The difficulty with this site is that it is greasy and polar at once. The target offers a patch of prolines and leucines (P33, P34, L35, L36) beside an exposed aromatic ring, F108. Around them sit the charged side chains of R42 and R136, and loop backbone that can still form hydrogen bonds. A binder has to cover the first kind of surface without leaving the second unsatisfied.

The target is a lytic transglycosylase catalytic protein from Sulfuricurvum, a member of an enzyme family that cleaves bacterial cell-wall peptidoglycan. The binder is an 84-residue minibinder that meets it with helices 2 and 3. Every structure and every ranking here comes from computation; nothing was measured at the bench.

Target sequence: MNKILFIIFFIPSLYSASFDPYFEEAGHHYNIPPLLLKNIVRIESNGNPNALRINDNGTKDYGLMQINSIHFRRLAQWGVNEHNIMNPKVNIYVGSWLLSEHIKEHGFNLQAVGNYHSKTQAYKEKWLRKLVAALRNGAQ

Starting binder: METEIMKQLKAFIEALEEAVETGGPVPPEYGTSPEEVKSTAVDLWNQGAEFIQNNDNPEENDEVAELIEKMMEAMKEYLKKIKQ

A model of the two together, with the target as the first chain:
């Protein structure tokens, strides 16, 4: 019984690996570790390209890297909007770009990475604990 | 037990810390500009994460993760120092 379920589970694992080229490409482009991007996707959406969150302030978080709708004004110049942001390649590239802005401003350190999620210290620290746990767990 | 990635992380951390203490550069194999040194840190971060993904020993994985965190802190201090 468990071996049959394990075989079925293996098929979804193959689909999960299908985003790896986007992590590699975006990571190379923005000089960010590809596995850092993959770990962020895991803690933000658990790999669900259709993840959608409606925040208390009326903004929305979209897709694999949970891109907040406040960025659409800037993204509009590249034709990115609420209708195409959930495309896995678009989402990963936009999220990597946003992360790269934090890293460029504050350097390659955990505080800069945590600013991707929140500048509010308490929310940032909670998120960073999830990120470190995802790194330590490896294959979640 | 000390793996190759642990040795590489420790050596890079030590080089960053020495550069902060002395005001001198890191050894050129780690980069000759702040962007190249960042690229070294990015590569080691990813190699450490790959090690953890492929390794079943939780004590080794905890040590590699701790070294990655230490490297991130050392990078912060290094970048702060060279901006002065």
């Amino acid at each position: 019984m468990n071996k049959i379920l394990f075989i079925i589970f293996f098929i979804p694992s193959l689909y999960s690996a299908s985003f790896d080229p986007y992590f590699e490409e975006a990571g190379h482009h923005y000089n960010i570790p590809p596995l850092l991007l993959k770990n962020i996707v895991r803690i933000e959406s658990n790999g669900n390209p259709n993840a959608l969150r409606i925040n208390d302030n009326g903004t929305k978080d979209y897709g694999l890297m949970q891109i907040n709708s406040i960025h659409f004004r800037r993204l509009a110049q590249w034709g990115v909007n609420e209708h195409n942001i959930m495309n896995p390649k678009v989402n990963i590239y936009v999220g990597s770009w946003l992360l790269s802005e934090h890293i460029k401003e504050h350097g390659f350190n955990l505080q800069a990475v945590g600013n991707y999620h929140s500048k509010t210290q308490a929310y940032k620290e909670k998120w960073l604990r999830k990120l470190v746990a995802a790194l330590r767990n490896g294959a979640q | 037990m000390e793996t190759e990635i642990m040795k590489q992380l420790k050596a890079f951390i030590e080089a960053l810390e020495e550069a902060v203490e002395t005001g001198g550069p890191v050894p050129p194999e780690y980069g000759t500009s702040p962007e190249e040194v960042k690229s070294t840190a990015v590569d080691l971060w990813n190699q450490g994460a790959e090690f953890i993904q492929n390794n079943d020993n939780p004590e080794e994985n905890d040590e590699v993760a701790e070294l990655i965190e230490k490297m991130m802190e050392a990078m912060k201090e290094y970048l702060k120092k060279i901006k002065q």

In the starting model, binder helix 2 runs along N31 to L36 and F108, with V42, W45 and N46 near its middle. Helix 3 covers the stretch from G107 to L110 and reaches V132, L135 and R136. Each step below is compared with the template, meaning the best design so far.

**Step 1: N46I**

With N46I on helix 2, the modelled interface deteriorates severely, and the template stays as it was. N46 lies against the target's P33, P34 and L35, and its side chain hydrogen-bonds to the backbone of L35. With isoleucine the model settles on no reliable pose, so there are no new contacts to read. A likely reason is that isoleucine suits the greasy neighbors but cannot make that hydrogen bond.

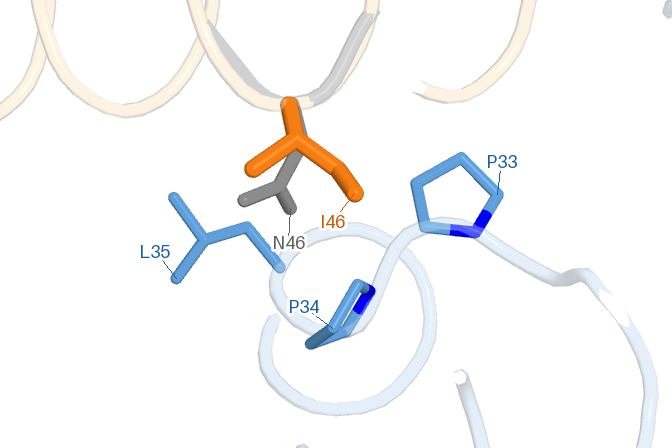
Close-up of N46I laid onto the earlier design's pose, with the old side chain in gray, the new one in orange and target residues P33, P34 and L35 in blue. In every panel, a dashed line is a polar contact in that particular model; the text counts only contacts that most of the models share.

**Step 2: A65H**

A65H, on helix 3, ranks far lower than the template and is dropped. A65 is a small residue resting against the target's R136. The histidine version again gives no trustworthy placement. Perhaps the larger, more polar ring is hard to fit where only a methyl group sat, though without a pose that stays a guess.

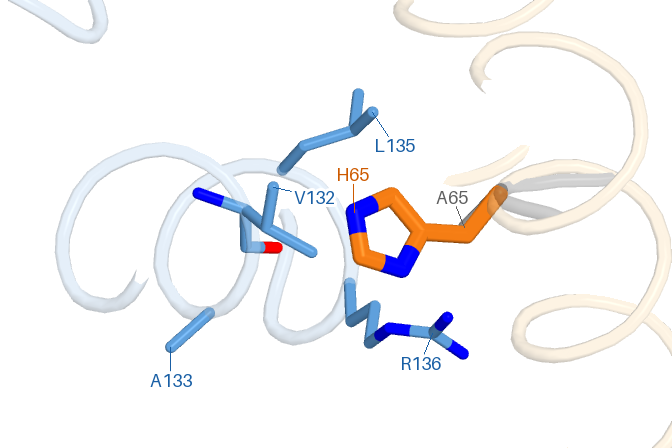
Close-up of A65H laid onto the earlier pose, near target residues V132, A133, L135 and R136.

**Step 3: N46Q/Q53E**

Two helix 2 swaps together, N46Q and Q53E, rank higher, and the pair becomes the new template. Q46 keeps the side-chain hydrogen bond to the backbone of L35 and still touches P34 and L35, though it gives up P33. E53 keeps Q53's contact with L35 and adds G138. Glutamine has the same amide group as asparagine on a longer chain, which probably explains why the bond survives. The step doesn't show which swap brings the gain.

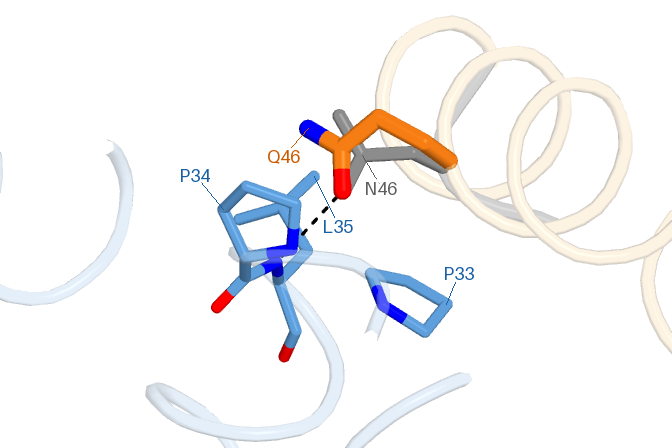
Close-up of N46Q beside target residues P33, P34 and L35.

**Step 4: E69R/M72V**

Changing helix 3 with E69R and M72V makes the modelled interface much worse, so neither is kept. In the template, E69 forms a salt bridge with the target's R136 and touches V132, while M72 covers F108, N109 and L110. The new pair has no dependable pose. Arginine would put positive charge near R136, a plausible source of repulsion, but the shorter V72 could also contribute.

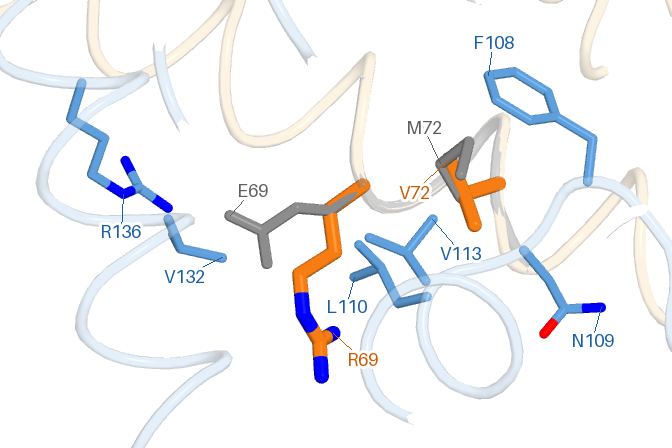
Close-up of E69R and M72V laid onto the earlier pose, near target residues F108, N109, L110, V113, V132 and R136.

**Step 5: V42K**

V42K drops far down the ranking, and the template is unchanged. V42 nestles among N31, I32, P33 and F108. K42 gains a side-chain hydrogen bond to the backbone of N31 but loses I32, and the neighboring S39 loses its own hydrogen bond to N31. The likely cost is a charged, flexible chain in a mostly nonpolar spot, which one new polar contact doesn't repay.

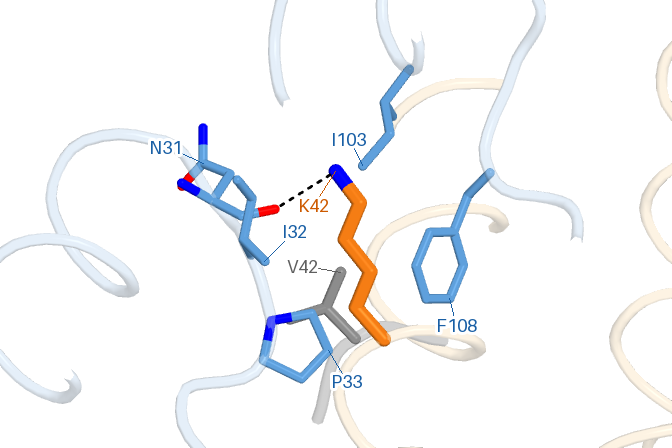
Close-up of V42K near target residues N31, I32, P33, I103 and F108.

**Step 6: K38Q**

One turn earlier on helix 2, K38Q improves the modelled interface and is carried forward. K38 only lies against F108. Q38 keeps that contact and adds a side-chain hydrogen bond to the backbone of F108. A neutral amide may simply suit the edge of this aromatic residue better than a full positive charge.

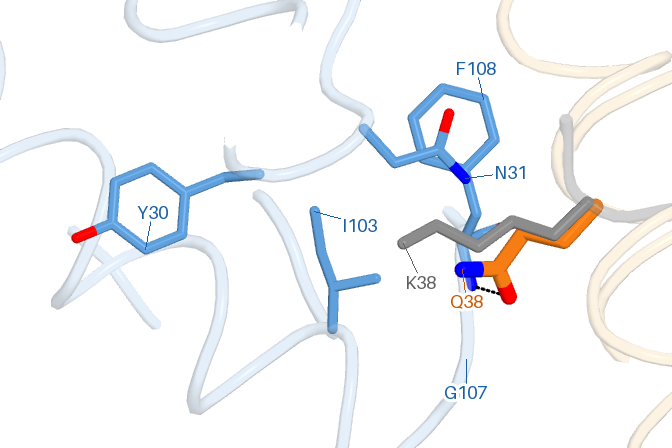
Close-up of K38Q near target residues Y30, N31, I103, G107 and F108.

**Step 7: V42L/K76S**

V42L on helix 2 and K76S on helix 3, tried together, rank far below the template, which stands. L42 still meets N31, P33 and F108 but loses I32, and S39 again loses its hydrogen bond to N31. S76 keeps K76's contact with N109. The visible losses are therefore around position 42, where leucine's extra bulk may fit poorly, but the step doesn't separate the two swaps.

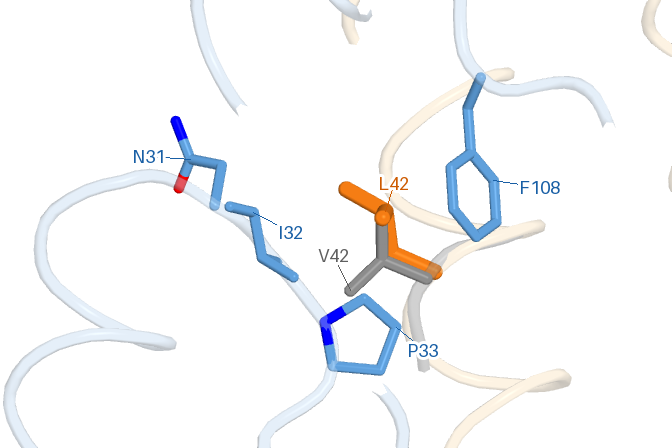
Close-up of V42L near target residues N31, I32, P33 and F108.

**Step 8: E69F/M72L**

Helix 3 changes again, with E69F and M72L, and the result ranks lower; the template holds. F69 collects greasy contacts with L110, L131, V132 and L135 but gives up the salt bridge to R136. L72 touches the same three residues as M72 did. Losing the charge pair is a reasonable explanation, though M72L may share the blame.

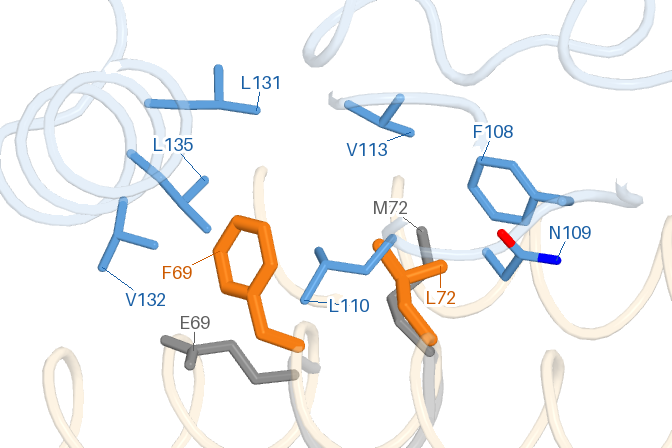
Close-up of E69F and M72L near target residues F108, N109, L110, V113, L131, V132 and L135.

**Step 9: E53W/E69D**

E53W on helix 2, paired with E69D on helix 3, sends the modelled interface sharply downhill, and both are discarded. E53 sits against L35, and E69 holds its salt bridge with R136. No confident arrangement emerges for the new pair. Tryptophan is much bulkier than glutamate and carries no charge, and aspartate is shorter; either could be at fault.

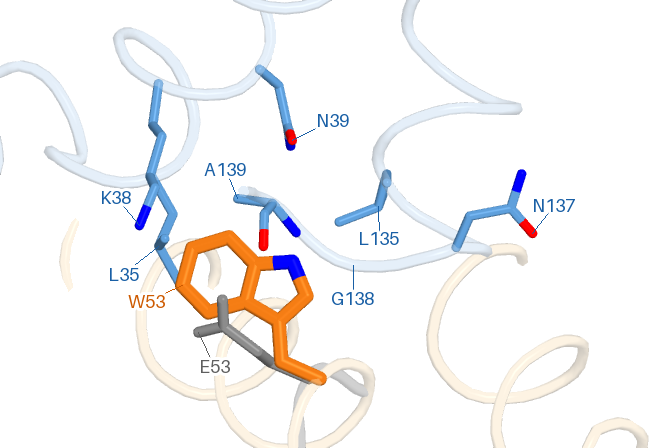
Close-up of E53W laid onto the earlier pose, near target residues L35, K38, N39, L135, N137, G138 and A139.

**Step 10: A65D/M75G**

A65D and M75G, both on helix 3, rank far lower, so the template remains. A65 touches R136, and M75 does little more than graze F108. The model again finds no firm pose. An acid near R136 sounds attractive on charge alone, yet it doesn't rescue this design. Glycine tends to loosen helices, so M75G may be part of the problem.

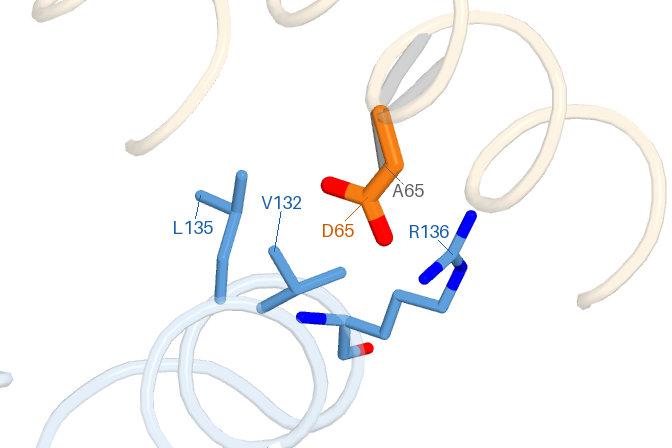
Close-up of A65D laid onto the earlier pose, near target residues V132, L135 and R136.

**Step 11: W45F/L79R**

With W45F on helix 2 and L79R on helix 3, the design ranks higher and becomes the new template. F45 retains P33, L36 and F108 but drops W45's contacts with L35 and L135. R79 keeps G107, adds H106, and its side chain hydrogen-bonds to the backbone of K104, E105 and H106. Elsewhere, E53 gains a salt bridge with the target's R42, while Q38 loses its hydrogen bond to F108. The new polar contacts probably outweigh the lost ones, but credit can't be divided between the swaps.

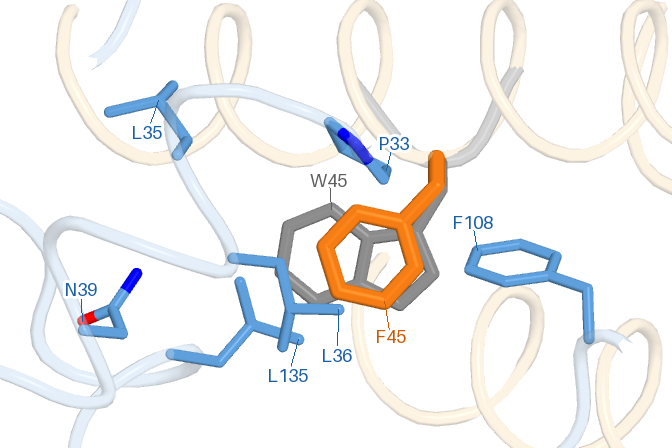
Close-up of W45F near target residues P33, L35, L36, N39, F108 and L135.

**Step 12: R79Q**

R79Q ranks about level with the template, so R79 stays. The arginine's hydrogen bonds to K104, E105 and H106 disappear, along with its contact with H106. Q79 instead touches G107 and hydrogen-bonds to the backbone of F108. Both side chains are polar and long enough to find a backbone partner, which may be why they come out even.

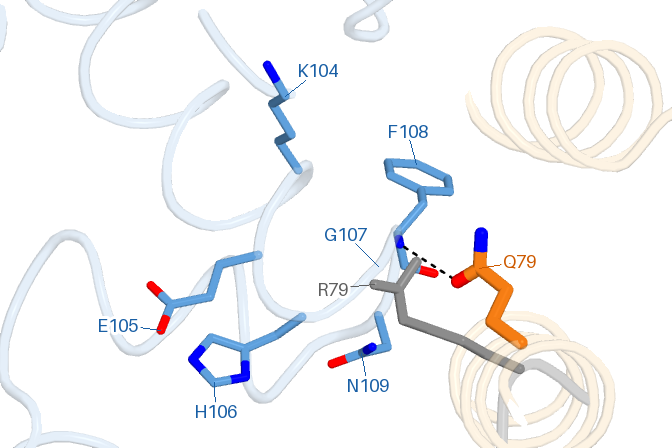
Close-up of R79Q near target residues K104, E105, H106, G107, F108 and N109.

**Step 13: F45M/I52M**

Two methionines on helix 2, F45M and I52M, make the modelled interface worse, and the template is kept. M45 holds the same three contacts as F45, but M52 loses R136. E53 trades its salt bridge with R42 for one with the target's K38 and lets go of L35 and G138. Flexible methionines may anchor the helix less firmly, but the contacts don't say which one matters.

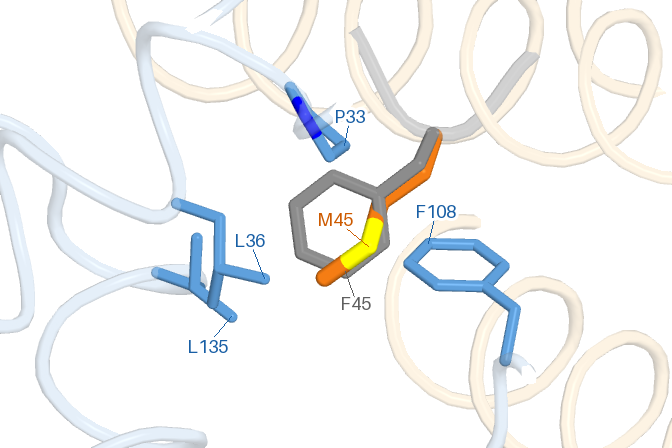
Close-up of F45M near target residues P33, L36, F108 and L135.

**Step 14: F45I/E66D**

F45I on helix 2 with E66D on helix 3 ranks far lower and goes no further. I45 loses L36. D66 gains a salt bridge with R136, yet A41 loses F108, and I52 and I68 both lose L135. One reading is that isoleucine lacks the flat ring that fills this spot; E66D can't be ruled out as a contributor.

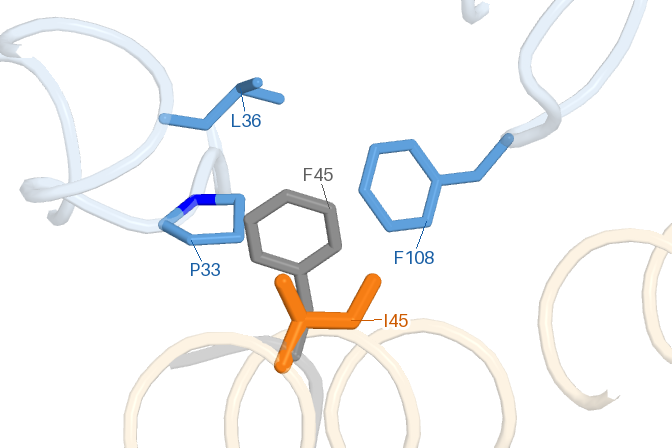
Close-up of F45I near target residues P33, L36 and F108.

**Step 15: S39R/E69L**

S39R on helix 2 and E69L on helix 3 leave the ranking essentially unmoved, so the template stays. R39 keeps the hydrogen bond to N31 and adds packing against it. L69 gives up the salt bridge with R136 but touches L110 and V132. A gain at one position may be hiding a loss at the other.

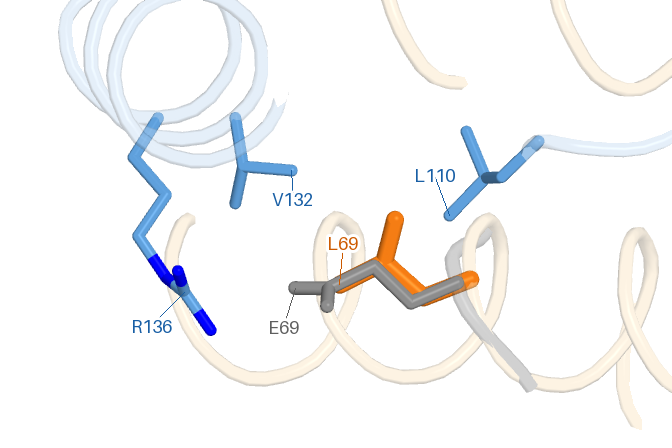
Close-up of E69L near target residues L110, V132 and R136.

**Step 16: V42P/E69K**

V42P on helix 2 with E69K on helix 3 ranks lower, and the template survives. P42 loses N31 and I32, S39 loses its hydrogen bond to N31, and Q38 loses F108. K69 merely brushes L110, with the R136 salt bridge gone; F45's new contact with L135 doesn't make up for this. Proline disrupts helices and lysine shares R136's charge, so both swaps are plausible culprits.

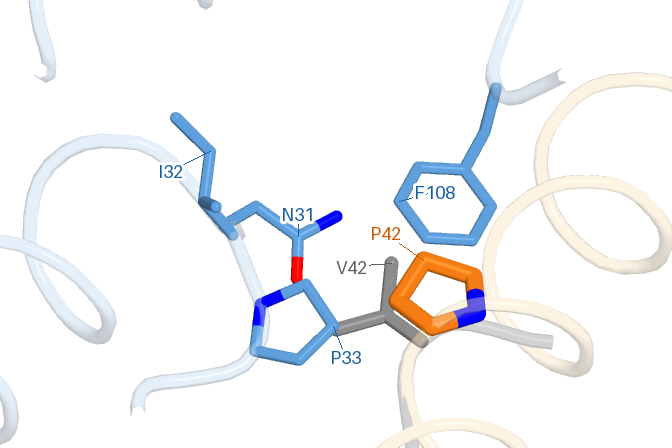
Close-up of V42P near target residues N31, I32, P33 and F108.

**Where it ends up**

The best design is the template from step 11, carrying K38Q, W45F, N46Q, Q53E and L79R. It ranks far above the starting design, and its modelled pose is confident.

Final binder: METEIMKQLKAFIEALEEAVETGGPVPPEYGTSPEEVQSTAVDLFQQGAEFIENNDNPEENDEVAELIEKMMEAMKEYRKKIKQ

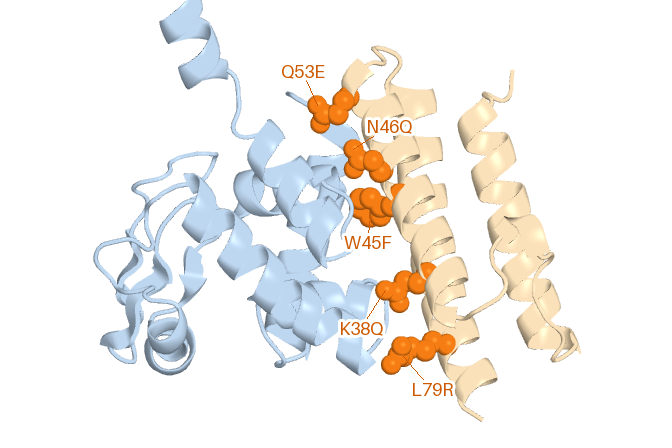
The whole final complex, with the target in pale blue, the binder in pale orange and the side chains that differ from the start as orange spheres.

**What this target wants from a binder**

Helix 2 carries the greasy half of the interface. The predictions favor valine at 42, against N31, I32, P33 and F108: lysine, leucine and proline all lose I32 and S39's bond to N31, although only lysine was tried alone. At 45 they favor an aromatic, with phenylalanine in the best design; methionine and isoleucine rank lower, each alongside another swap. Position 46 wants a side chain that can hydrogen-bond to the backbone of L35, as asparagine and glutamine do and isoleucine cannot. A neutral glutamine at 38 is preferred to lysine beside F108. Glutamate at 53 fits well near L35 and R42, while tryptophan there fails in a paired step.

On helix 3, the predictions favor keeping alanine at 65, since histidine fails alone and aspartate fails in a pair. Glutamate at 69 suits R136, and the positively charged replacements rank lower, always with a partner swap. Leucine's level result in step 15 means that salt bridge may not be indispensable. At 79, a long polar side chain that reaches loop backbone is a sound choice, whether arginine or glutamine.

The general advice is to match the proline, leucine and F108 surface with snug nonpolar side chains, answer R42 and R136 with acids, and give exposed backbone a polar partner. Avoid placing positive charge next to R136 or in the pocket around V42, and avoid trading a hydrogen bond for grease alone.